The target is a bacterial DUF4242 domain-containing protein.

Target sequence: MPRYVVERDLPDAGKLSSSDLQGISQKSCDVLEQLGPKVQWVESYVTDDKVYCVYISPDETLIRKHAELGEFPVTSIKEVKTIIDPTTAE

Starting nanobody, numbered sequentially along the chain: DVQLQASGGGSVQAGGSLRLSCVASQNVSSFSSVGWYRQVPGSQRERVALILAGLPFLAGSVEGRFTISRDNAKNSIYLQMNNLKPEDSAVYYCRAFDSYDYWGQGTQVTVSS

Predicted structure:
């Protein structure tokens, strides 16, 4: 099943507290429960002013619906074509 | 071009209340986040309150005393400030973001002991 990386512009994202992030994460989980098991949130990388979220989904449509229902900003959605790591060099 | 106009500041005794308003020139539901920041002279702006993902988030120093809300019908963002303290004295700025970062011109809040 395809993976997607979602880029979100969010000023001061790096200044969100643990409790802020817990609340946002709970909202994301609640929306995923509404959408069903085909879309899975893997993890998100929170930087100073951007958040990069990784999903497994059959297509981009469910990822956009998740963002719409959760009111999450979307700057771009990119399908992951391959994954590399140090073992790829071997 | 988005315009944000903040109002509702003023002078109040400690323990008092004020309600700040920020009127947007476009539909406030179109912003991915909206919030209130404050600044005292010589310091950086600090976040006071934020609405993100439809959820309110408050700075620890104001939690339990301030409430942020949004009224989509009036294109307005509000900050209800209760039990005000002298350390709450600052210029308060509303902020909105949708792909661009927008700031209001600010409204002064002065809390005397």
């Amino acid at each position: 099943m395809p993976r997607y990386v979602v880029e979100r512009d969010l000023p001061d994202a790096g200044k969100l507290s643990s409790s802020d992030l817990q609340g946002i994460s709970q909202k994301s989980c609640d929306v995923l429960e509404q959408l069903g098991p085909k879309v899975q949130w893997v993890e998100s990388y929170v930087t100073d002013d951007k958040v990069y979220c990784v999903y497994i989904s059959p297509d981009e449509t469910l990822i956009r619906k998740h963002a719409e229902l959760g009111e999450f900003p979307v700057t771009s959605i990119k399908e992951v074509k391959t994954i590399i790591d140090p073992t790829t060099a071997e | 071009d988005v315009q944000l106009q903040a109002s509702g500041g003023g002078s109040v005794q400690a323990g008092g209340s004020l309600r700040l308003s920020c009127v947007a020139s476009q539909n406030v539901s179109s912003f991915s986040s909206v919030g209130w920041y404050r600044q005292v002279p010589g310091s950086q702006r600090e976040r006071v309150a934020l609405i993100l993902a439809g959820l309110p988030f408050l700075a620890g120093s104001v939690e339990g005393r301030f409430t942020i809300s949004r009224d989509n019908a009036k294109n307005s963002i509000y900050l209800q400030m209760n039990n005000l303290k002298p350390e709450d004295s600052a210029v308060y700025y509303c902020r909105a973001f949708d792909s661009y970062d927008y700031w209001g011109q600010g409204t002064q809040v002065t809390v005397s002991s």

All structures and binding effects here were computed, not measured.

## Variant 1: G54E

Bearing the G54E swap, the nanobody was predicted to bind far less strongly. Gly54, in CDR2, had made a backbone hydrogen bond to the target's Glu71, and with glutamate there, no reliable complex emerged. Added bulk or repulsion from Glu71 could be responsible. The starting sequence remained the working design.

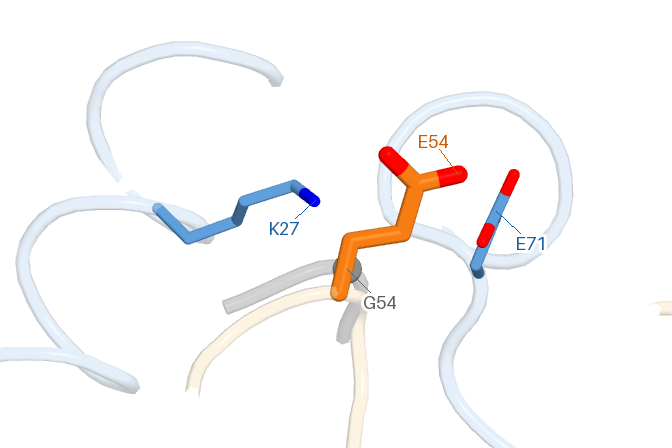
G54E near the target's Lys27 and Glu71, with the old side chain in gray, the new one in orange and target residues in blue. These views use one predicted model apiece and draw its polar contacts as dashes; the description keeps to bonds found in a majority of the models.

## Variant 2: L55F

With L55F in place, predicted binding fell sharply. Leu55 of CDR2 had rested against Lys27 on a target helix, but the phenylalanine version could not be placed with any certainty. Both residues are hydrophobic, so the ring's size or shape was the likelier problem.

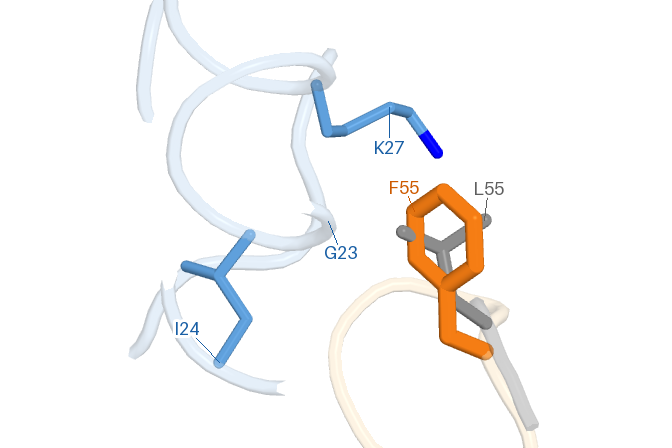
L55F beside the target's Gly23, Ile24 and Lys27.

## Variant 3: S32N, A53F and S99R

This variant behaved in the model as a binder roughly equivalent to the working design. In CDR1, Asn32 kept serine's contact with the target's Pro73 and added a hydrogen bond to the backbone of Asp9. In CDR2, Ala53 had touched the target's Phe72 and made a backbone hydrogen bond to Lys27. Phe53 kept both and also reached Leu10, Ile24 and Pro73. Position 99, in CDR3, had no lasting partner before or after. The extra contacts brought no clear gain, and the swaps were not kept.

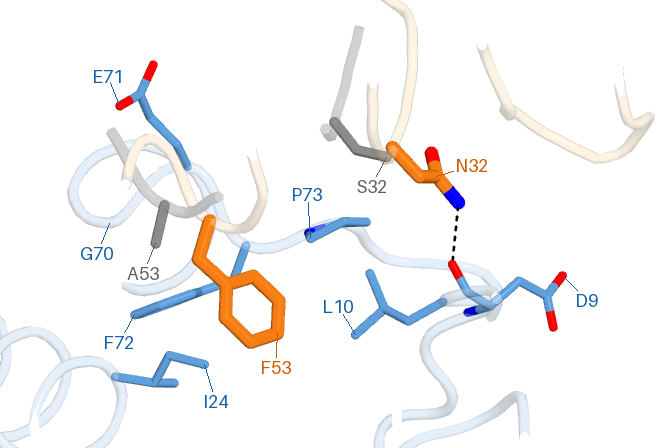
A53F and S32N among the target's Asp9, Leu10, Ile24, Phe72 and Pro73.

## Variant 4: A53R

Carrying A53R, the nanobody was expected to bind much more weakly, and its position on the target became uncertain. The patch around the target's Phe72 that had accepted alanine and phenylalanine is largely hydrophobic, with Lys27 nearby. It was probably a poor home for a long, positively charged side chain.

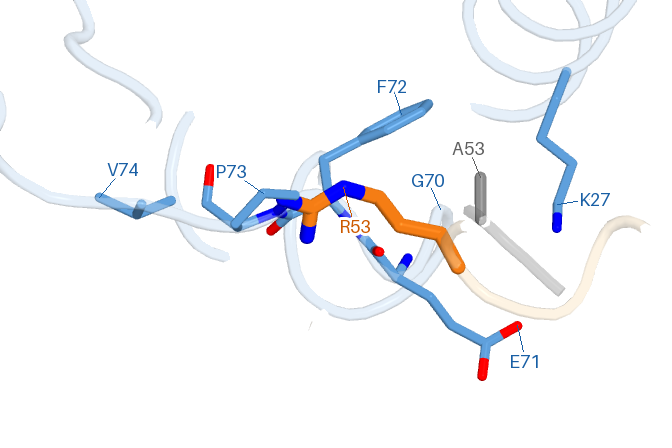
A53R laid onto the earlier design's pose, near the target's Lys27, Glu71, Phe72 and Pro73.

## Variant 5: A53Y, L55K and F97Y

With these swaps together, computed binding dropped steeply, and no dependable arrangement was found. Each added polarity at a packing contact: Ala53 against the target's Phe72, Leu55 against Lys27, and CDR3's Phe97 against Asp9 and Pro11. Burying a hydroxyl or setting lysine beside lysine could be costly, but no single swap could be blamed.

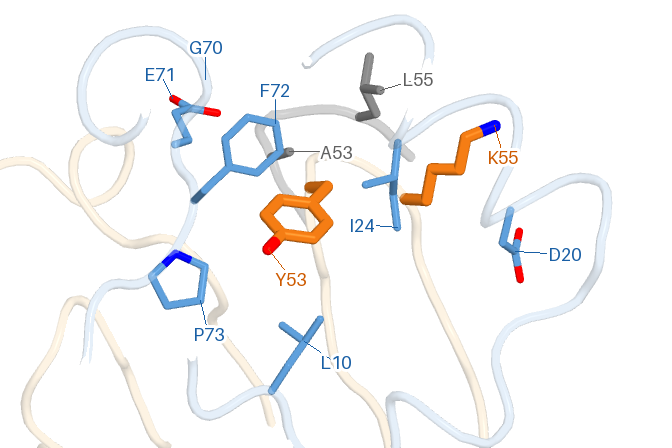
A53Y and L55K near the target's Leu10, Asp20, Ile24 and Phe72.

## Variant 6: G54P

Variant G54P was predicted to be a badly compromised binder, with no well-defined complex. Proline lacks a backbone NH and restricts the chain's geometry, either of which might have disrupted glycine's hydrogen bond to the target's Glu71. Since proline is uncharged, repulsion could not be the whole story at this position.

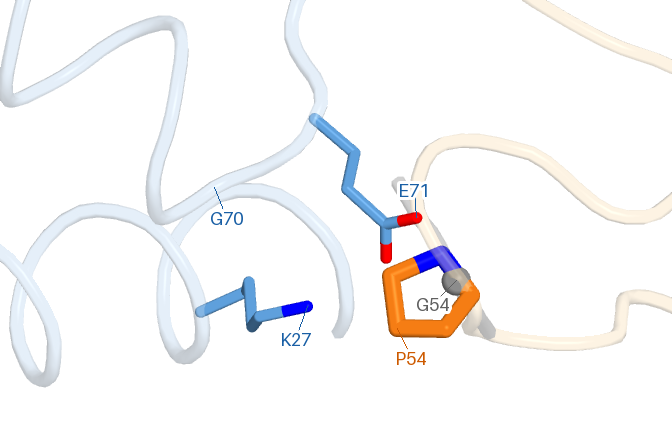
G54P laid onto the earlier design's pose, beside the target's Lys27, Gly70 and Glu71.

## Variant 7: S32N, A53F and F57L

Bearing these swaps, the nanobody bound more strongly in the prediction. Asn32 again bonded to the backbone of the target's Asp9, and Phe53 again spread across Leu10, Ile24, Phe72 and Pro73. In CDR2, Phe57 had lain against the target's Asp20 and Ile24, while the smaller Leu57 touched only Asp20. The binder's Leu55 now reached Ile24 and its Leu52 reached Leu16, although framework Tyr37 lost its hydrogen bond to Asp12.

Shrinking residue 57 may have let the loop settle around the new ring at 53, but F57L was not tested alone. This variant became the working design.

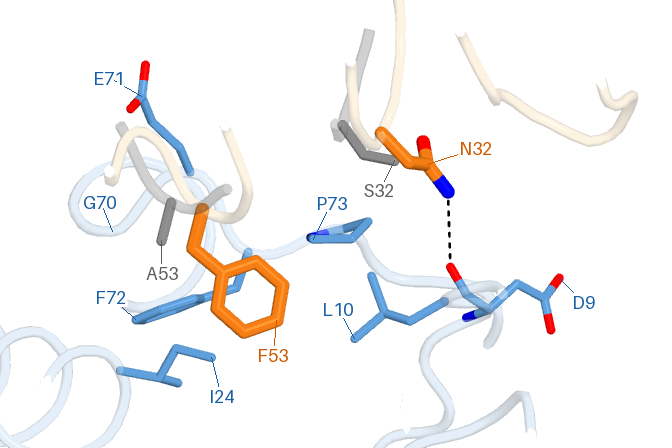
A53F and S32N with the target's Asp9, Leu10, Ile24, Phe72 and Pro73.

## Variant 8: L58Y, F97D and S99R

With this trio in place, predicted binding fell below that of the working design. Phe97 had covered the target's Asp9 and Pro11, whereas Asp97 kept only Pro11. The binder's Arg99 came to lie against Asp9, which serine had not done, and CDR2 position 58 stayed clear of the target either way. The lost ring was a plausible cause, though the swaps could not be separated here.

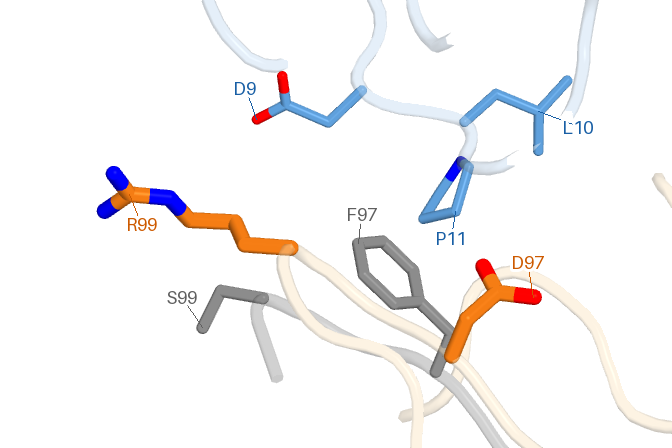
F97D and S99R near the target's Asp9, Leu10 and Pro11.

## Variant 9: F97D

On its own, F97D also behaved as a weaker binder in the model. Asp97 again held Pro11 and lost Asp9, and a new hydrogen bond from the binder's Ser99 to Asp9 did not compensate. This stretch of the target probably suits a broad nonpolar surface better than another negative charge.

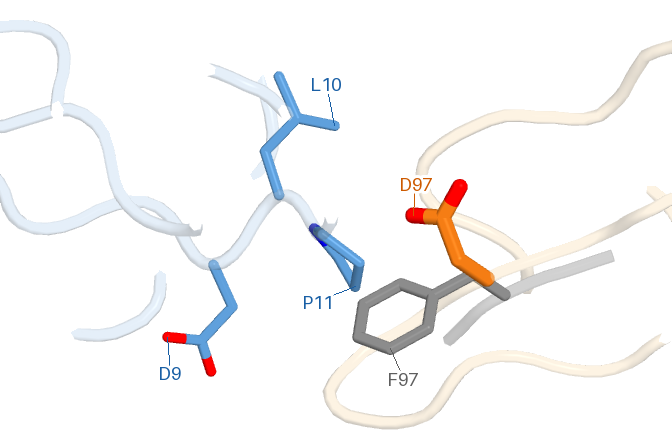
F97D beside the target's Asp9, Leu10 and Pro11.

## Variant 10: S99R

With only S99R added, the nanobody was predicted to bind with essentially unchanged strength. Neither side chain engaged the target consistently, so the positive charge had no evident partner, and Ser99 stayed. That neutrality also pointed indirectly to F57L as the useful difference between variants 3 and 7.

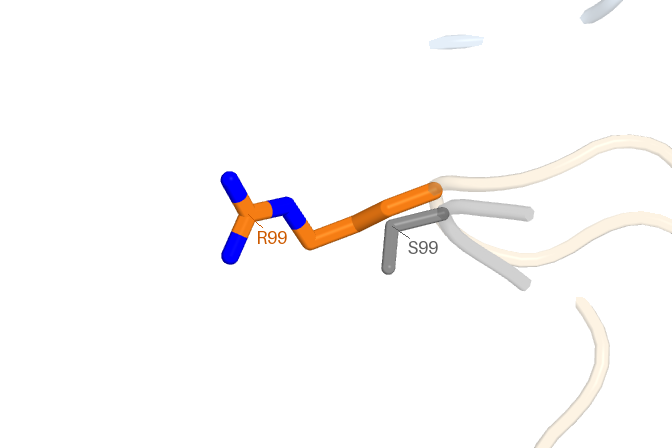
S99R, with no target residue close enough to be drawn.

## Variant 11: V34L, Y100N and D101S

With these swaps in place, computed binding stayed about level. Position 34 in CDR1 and positions 100 and 101 in CDR3 made no sustained contact with the target, before or after. The binder's Phe97 picked up the target's Leu10 without a clear benefit, and the working design stood.

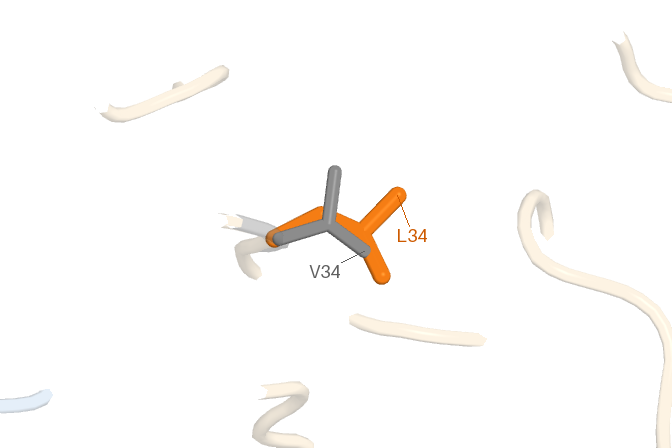
V34L, with no target residue near enough to show.

## Variant 12: G54S

Variant G54S came out of the prediction as a severely compromised binder, without a trustworthy placement. In the working design, Gly54 only grazed the target's Lys27 and Glu71, yet even a small, neutral replacement was too much. Together with the glutamate and proline results, this suggested that CDR2 needed glycine's tiny size or its unusual backbone freedom.

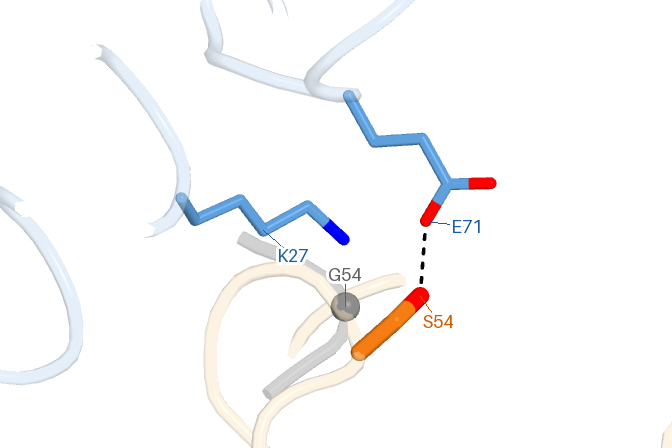
G54S near the target's Lys27 and Glu71.

## Variant 13: Y100N

Bearing Y100N alone, the nanobody was expected to bind about as strongly as before. Neither tyrosine nor asparagine maintained a contact with the target, which likely explained why removing an aromatic ring mattered so little here. The swap was not kept.

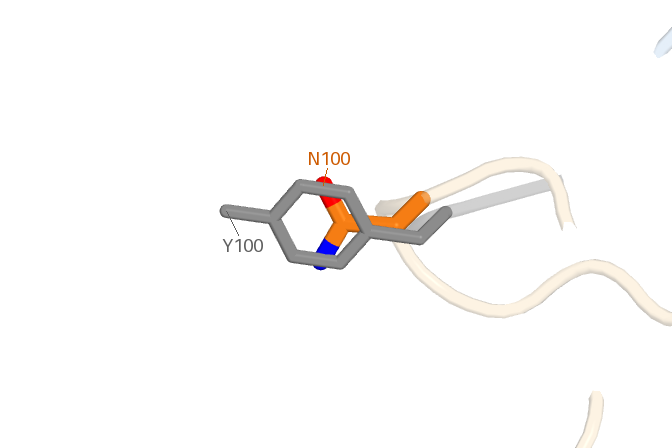
Y100N, with no target residue within drawing range.

## Variant 14: V34L

With just V34L in place, predicted binding held roughly steady. The slightly longer hydrophobic side chain, like valine, found no regular partner on the target, so the working design kept Val34.

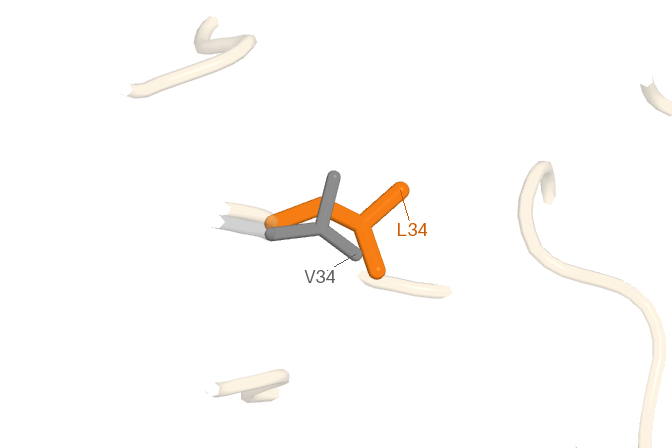
V34L, with no target residue close enough to appear.

## Variant 15: L52A

Variant L52A was predicted to be a greatly improved binder. Leu52 in CDR2 had pressed against the target's Leu10 and Leu16, while alanine merely brushed Leu10. Elsewhere, the binder's Gly54 gained a backbone hydrogen bond to the target's Lys27, and CDR3's Arg95 came to rest against Pro11.

Leucine against leucine looks favorable, but here it may have propped the surfaces apart, so that trimming it let other residues sit better. This variant became the working design.

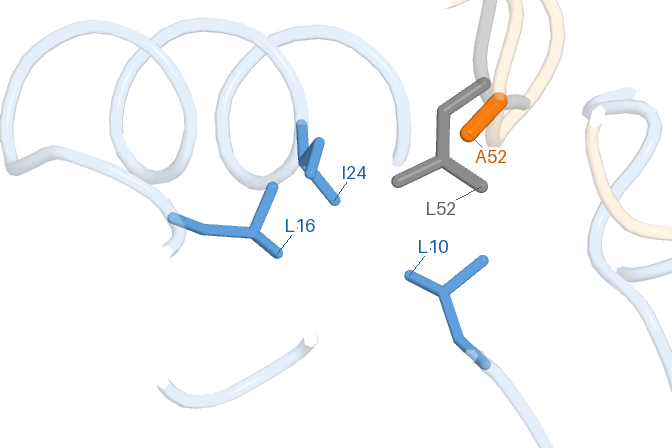
L52A beside the target's Leu10, Leu16 and Ile24.

## Variant 16: L57K

Carrying L57K, the nanobody bound far less strongly in the model. Leu57 had leaned on the target's Asp20, which might seem to invite a salt bridge, but lysine gave no convincing complex. Framework Arg47 had already paired with Asp20 in the starting design, so another positive charge may have added little while sacrificing the nonpolar packing that leucine and phenylalanine supplied.

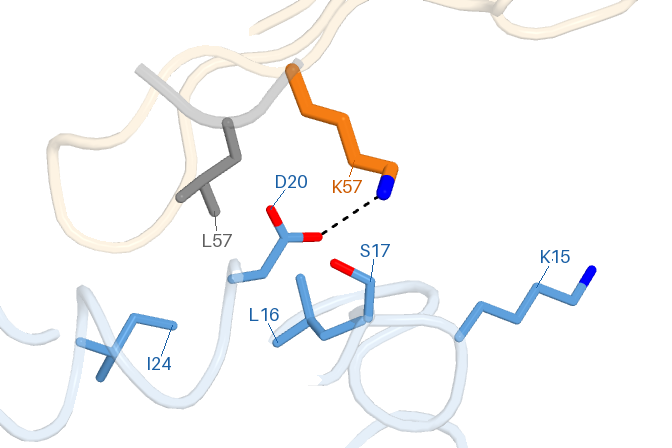
L57K near the target's Lys15, Leu16, Asp20 and Ile24.

## Variant 17: F53E, G54R and F97L

With these swaps in place, predicted binding fell a long way, and the nanobody shifted on the target. Glu53 kept Pro73 and bonded to the backbone of Val74, but gave up phenylalanine's contacts with Leu10, Ile24, Phe72 and Lys27. Arg54 traded glycine's bond to Lys27 for a salt bridge with Glu71 and a hydrogen bond to the Glu68 backbone.

Leu97 kept Pro11 but lost Asp9, and the binder's Asn32 let go of Asp9 and Pro73. The new polar contacts apparently could not replace the original fit, though each swap's share was unclear.

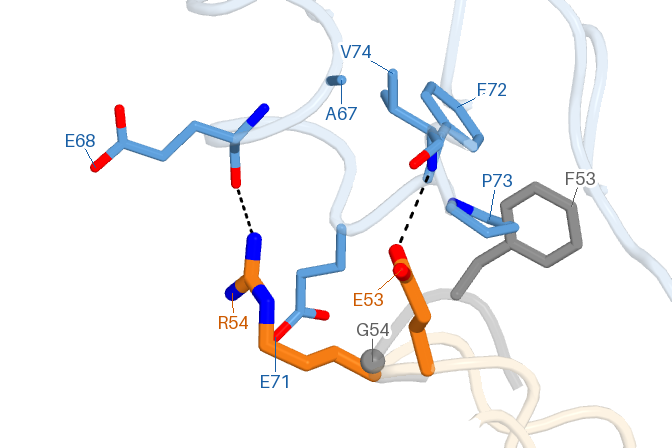
F53E and G54R, with the old binder laid onto the new pose, near the target's Glu68, Glu71, Pro73 and Val74.

## Variant 18: F53L

Variant F53L behaved as a much poorer binder in the calculation. Leucine touched the same Leu10, Ile24, Phe72 and Pro73 on the target, but the backbone hydrogen bond to Lys27 disappeared. These contacts did not fully explain so large a drop. In this version of the loop, a flat ring may have fitted the patch better than a branched chain.

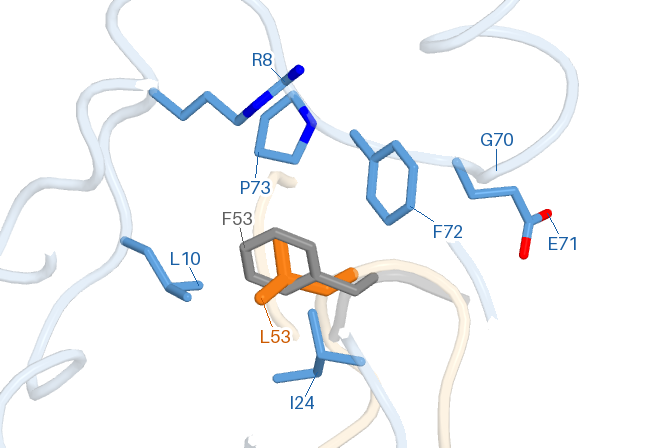
F53L among the target's Leu10, Ile24, Phe72 and Pro73.

## Variant 19: L55I

Bearing L55I, the nanobody was predicted to bind with about the same strength. Like leucine, isoleucine lay along the target's Gly23, Ile24 and Lys27. The binder's Leu57 gained Ile24, while Phe53 lost its backbone bond to Lys27, suggesting that this bond alone did not account for the F53L result. A similarly sized aliphatic residue seemed to fit where phenylalanine had not, and Leu55 stayed.

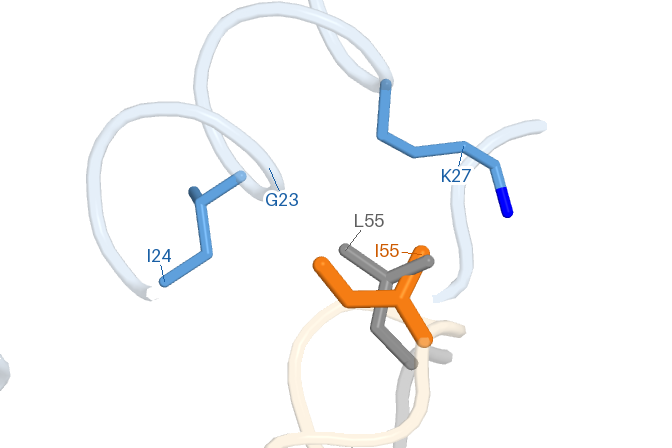
L55I against the target's Gly23, Ile24 and Lys27.

## What this target wants from a binder

The best design was variant 15, carrying S32N, L52A, A53F and F57L. It was predicted to bind far better than the starting nanobody, with a confidently modelled interface.

Final sequence: DVQLQASGGGSVQAGGSLRLSCVASQNVSSFNSVGWYRQVPGSQRERVALIAFGLPLLAGSVEGRFTISRDNAKNSIYLQMNNLKPEDSAVYYCRAFDSYDYWGQGTQVTVSS

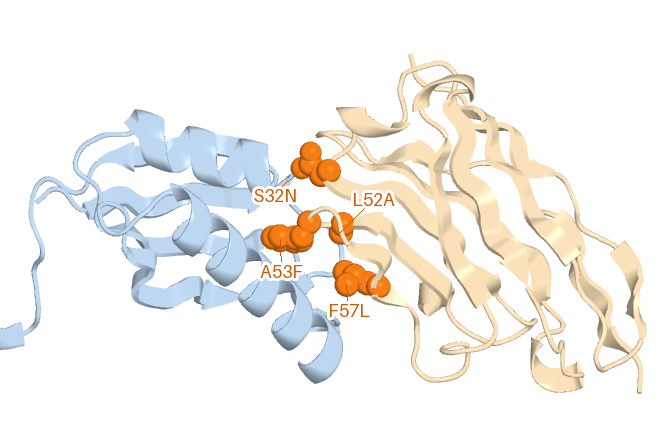
The final complex, with the target in pale blue, the binder in pale orange and side chains that differ from the start as orange spheres.

The predictions favor a compact, mostly nonpolar CDR2. That means a small alanine at 52, phenylalanine at 53 against the target's Leu10, Ile24, Phe72 and Pro73, and glycine at 54 bonding to Lys27 through its backbone. Leucine or isoleucine suits 55, along the target helix, and leucine suits 57, beside Asp20. In CDR3, phenylalanine is preferred at 97, over Asp9 and Pro11.

Polar contacts completed the final model. The binder's Arg47, Arg70 and Arg95 paired with the target's Asp20, Glu71 and Asp12, respectively, and Tyr37 again bonded to Asp12, though none of these binder residues was varied. Asn32 bonded to the Asp9 backbone, but its benefit was never isolated.

The predictions argue against replacing Gly54, putting leucine at 53 or phenylalanine at 55, and adding charge at 53, 57 or 97, even when an opposite charge lies nearby. Swaps at 34, 99, 100 and 101 made little difference. The large modelled gain came from shrinking a side chain, so fit appeared to matter more than simply adding contacts.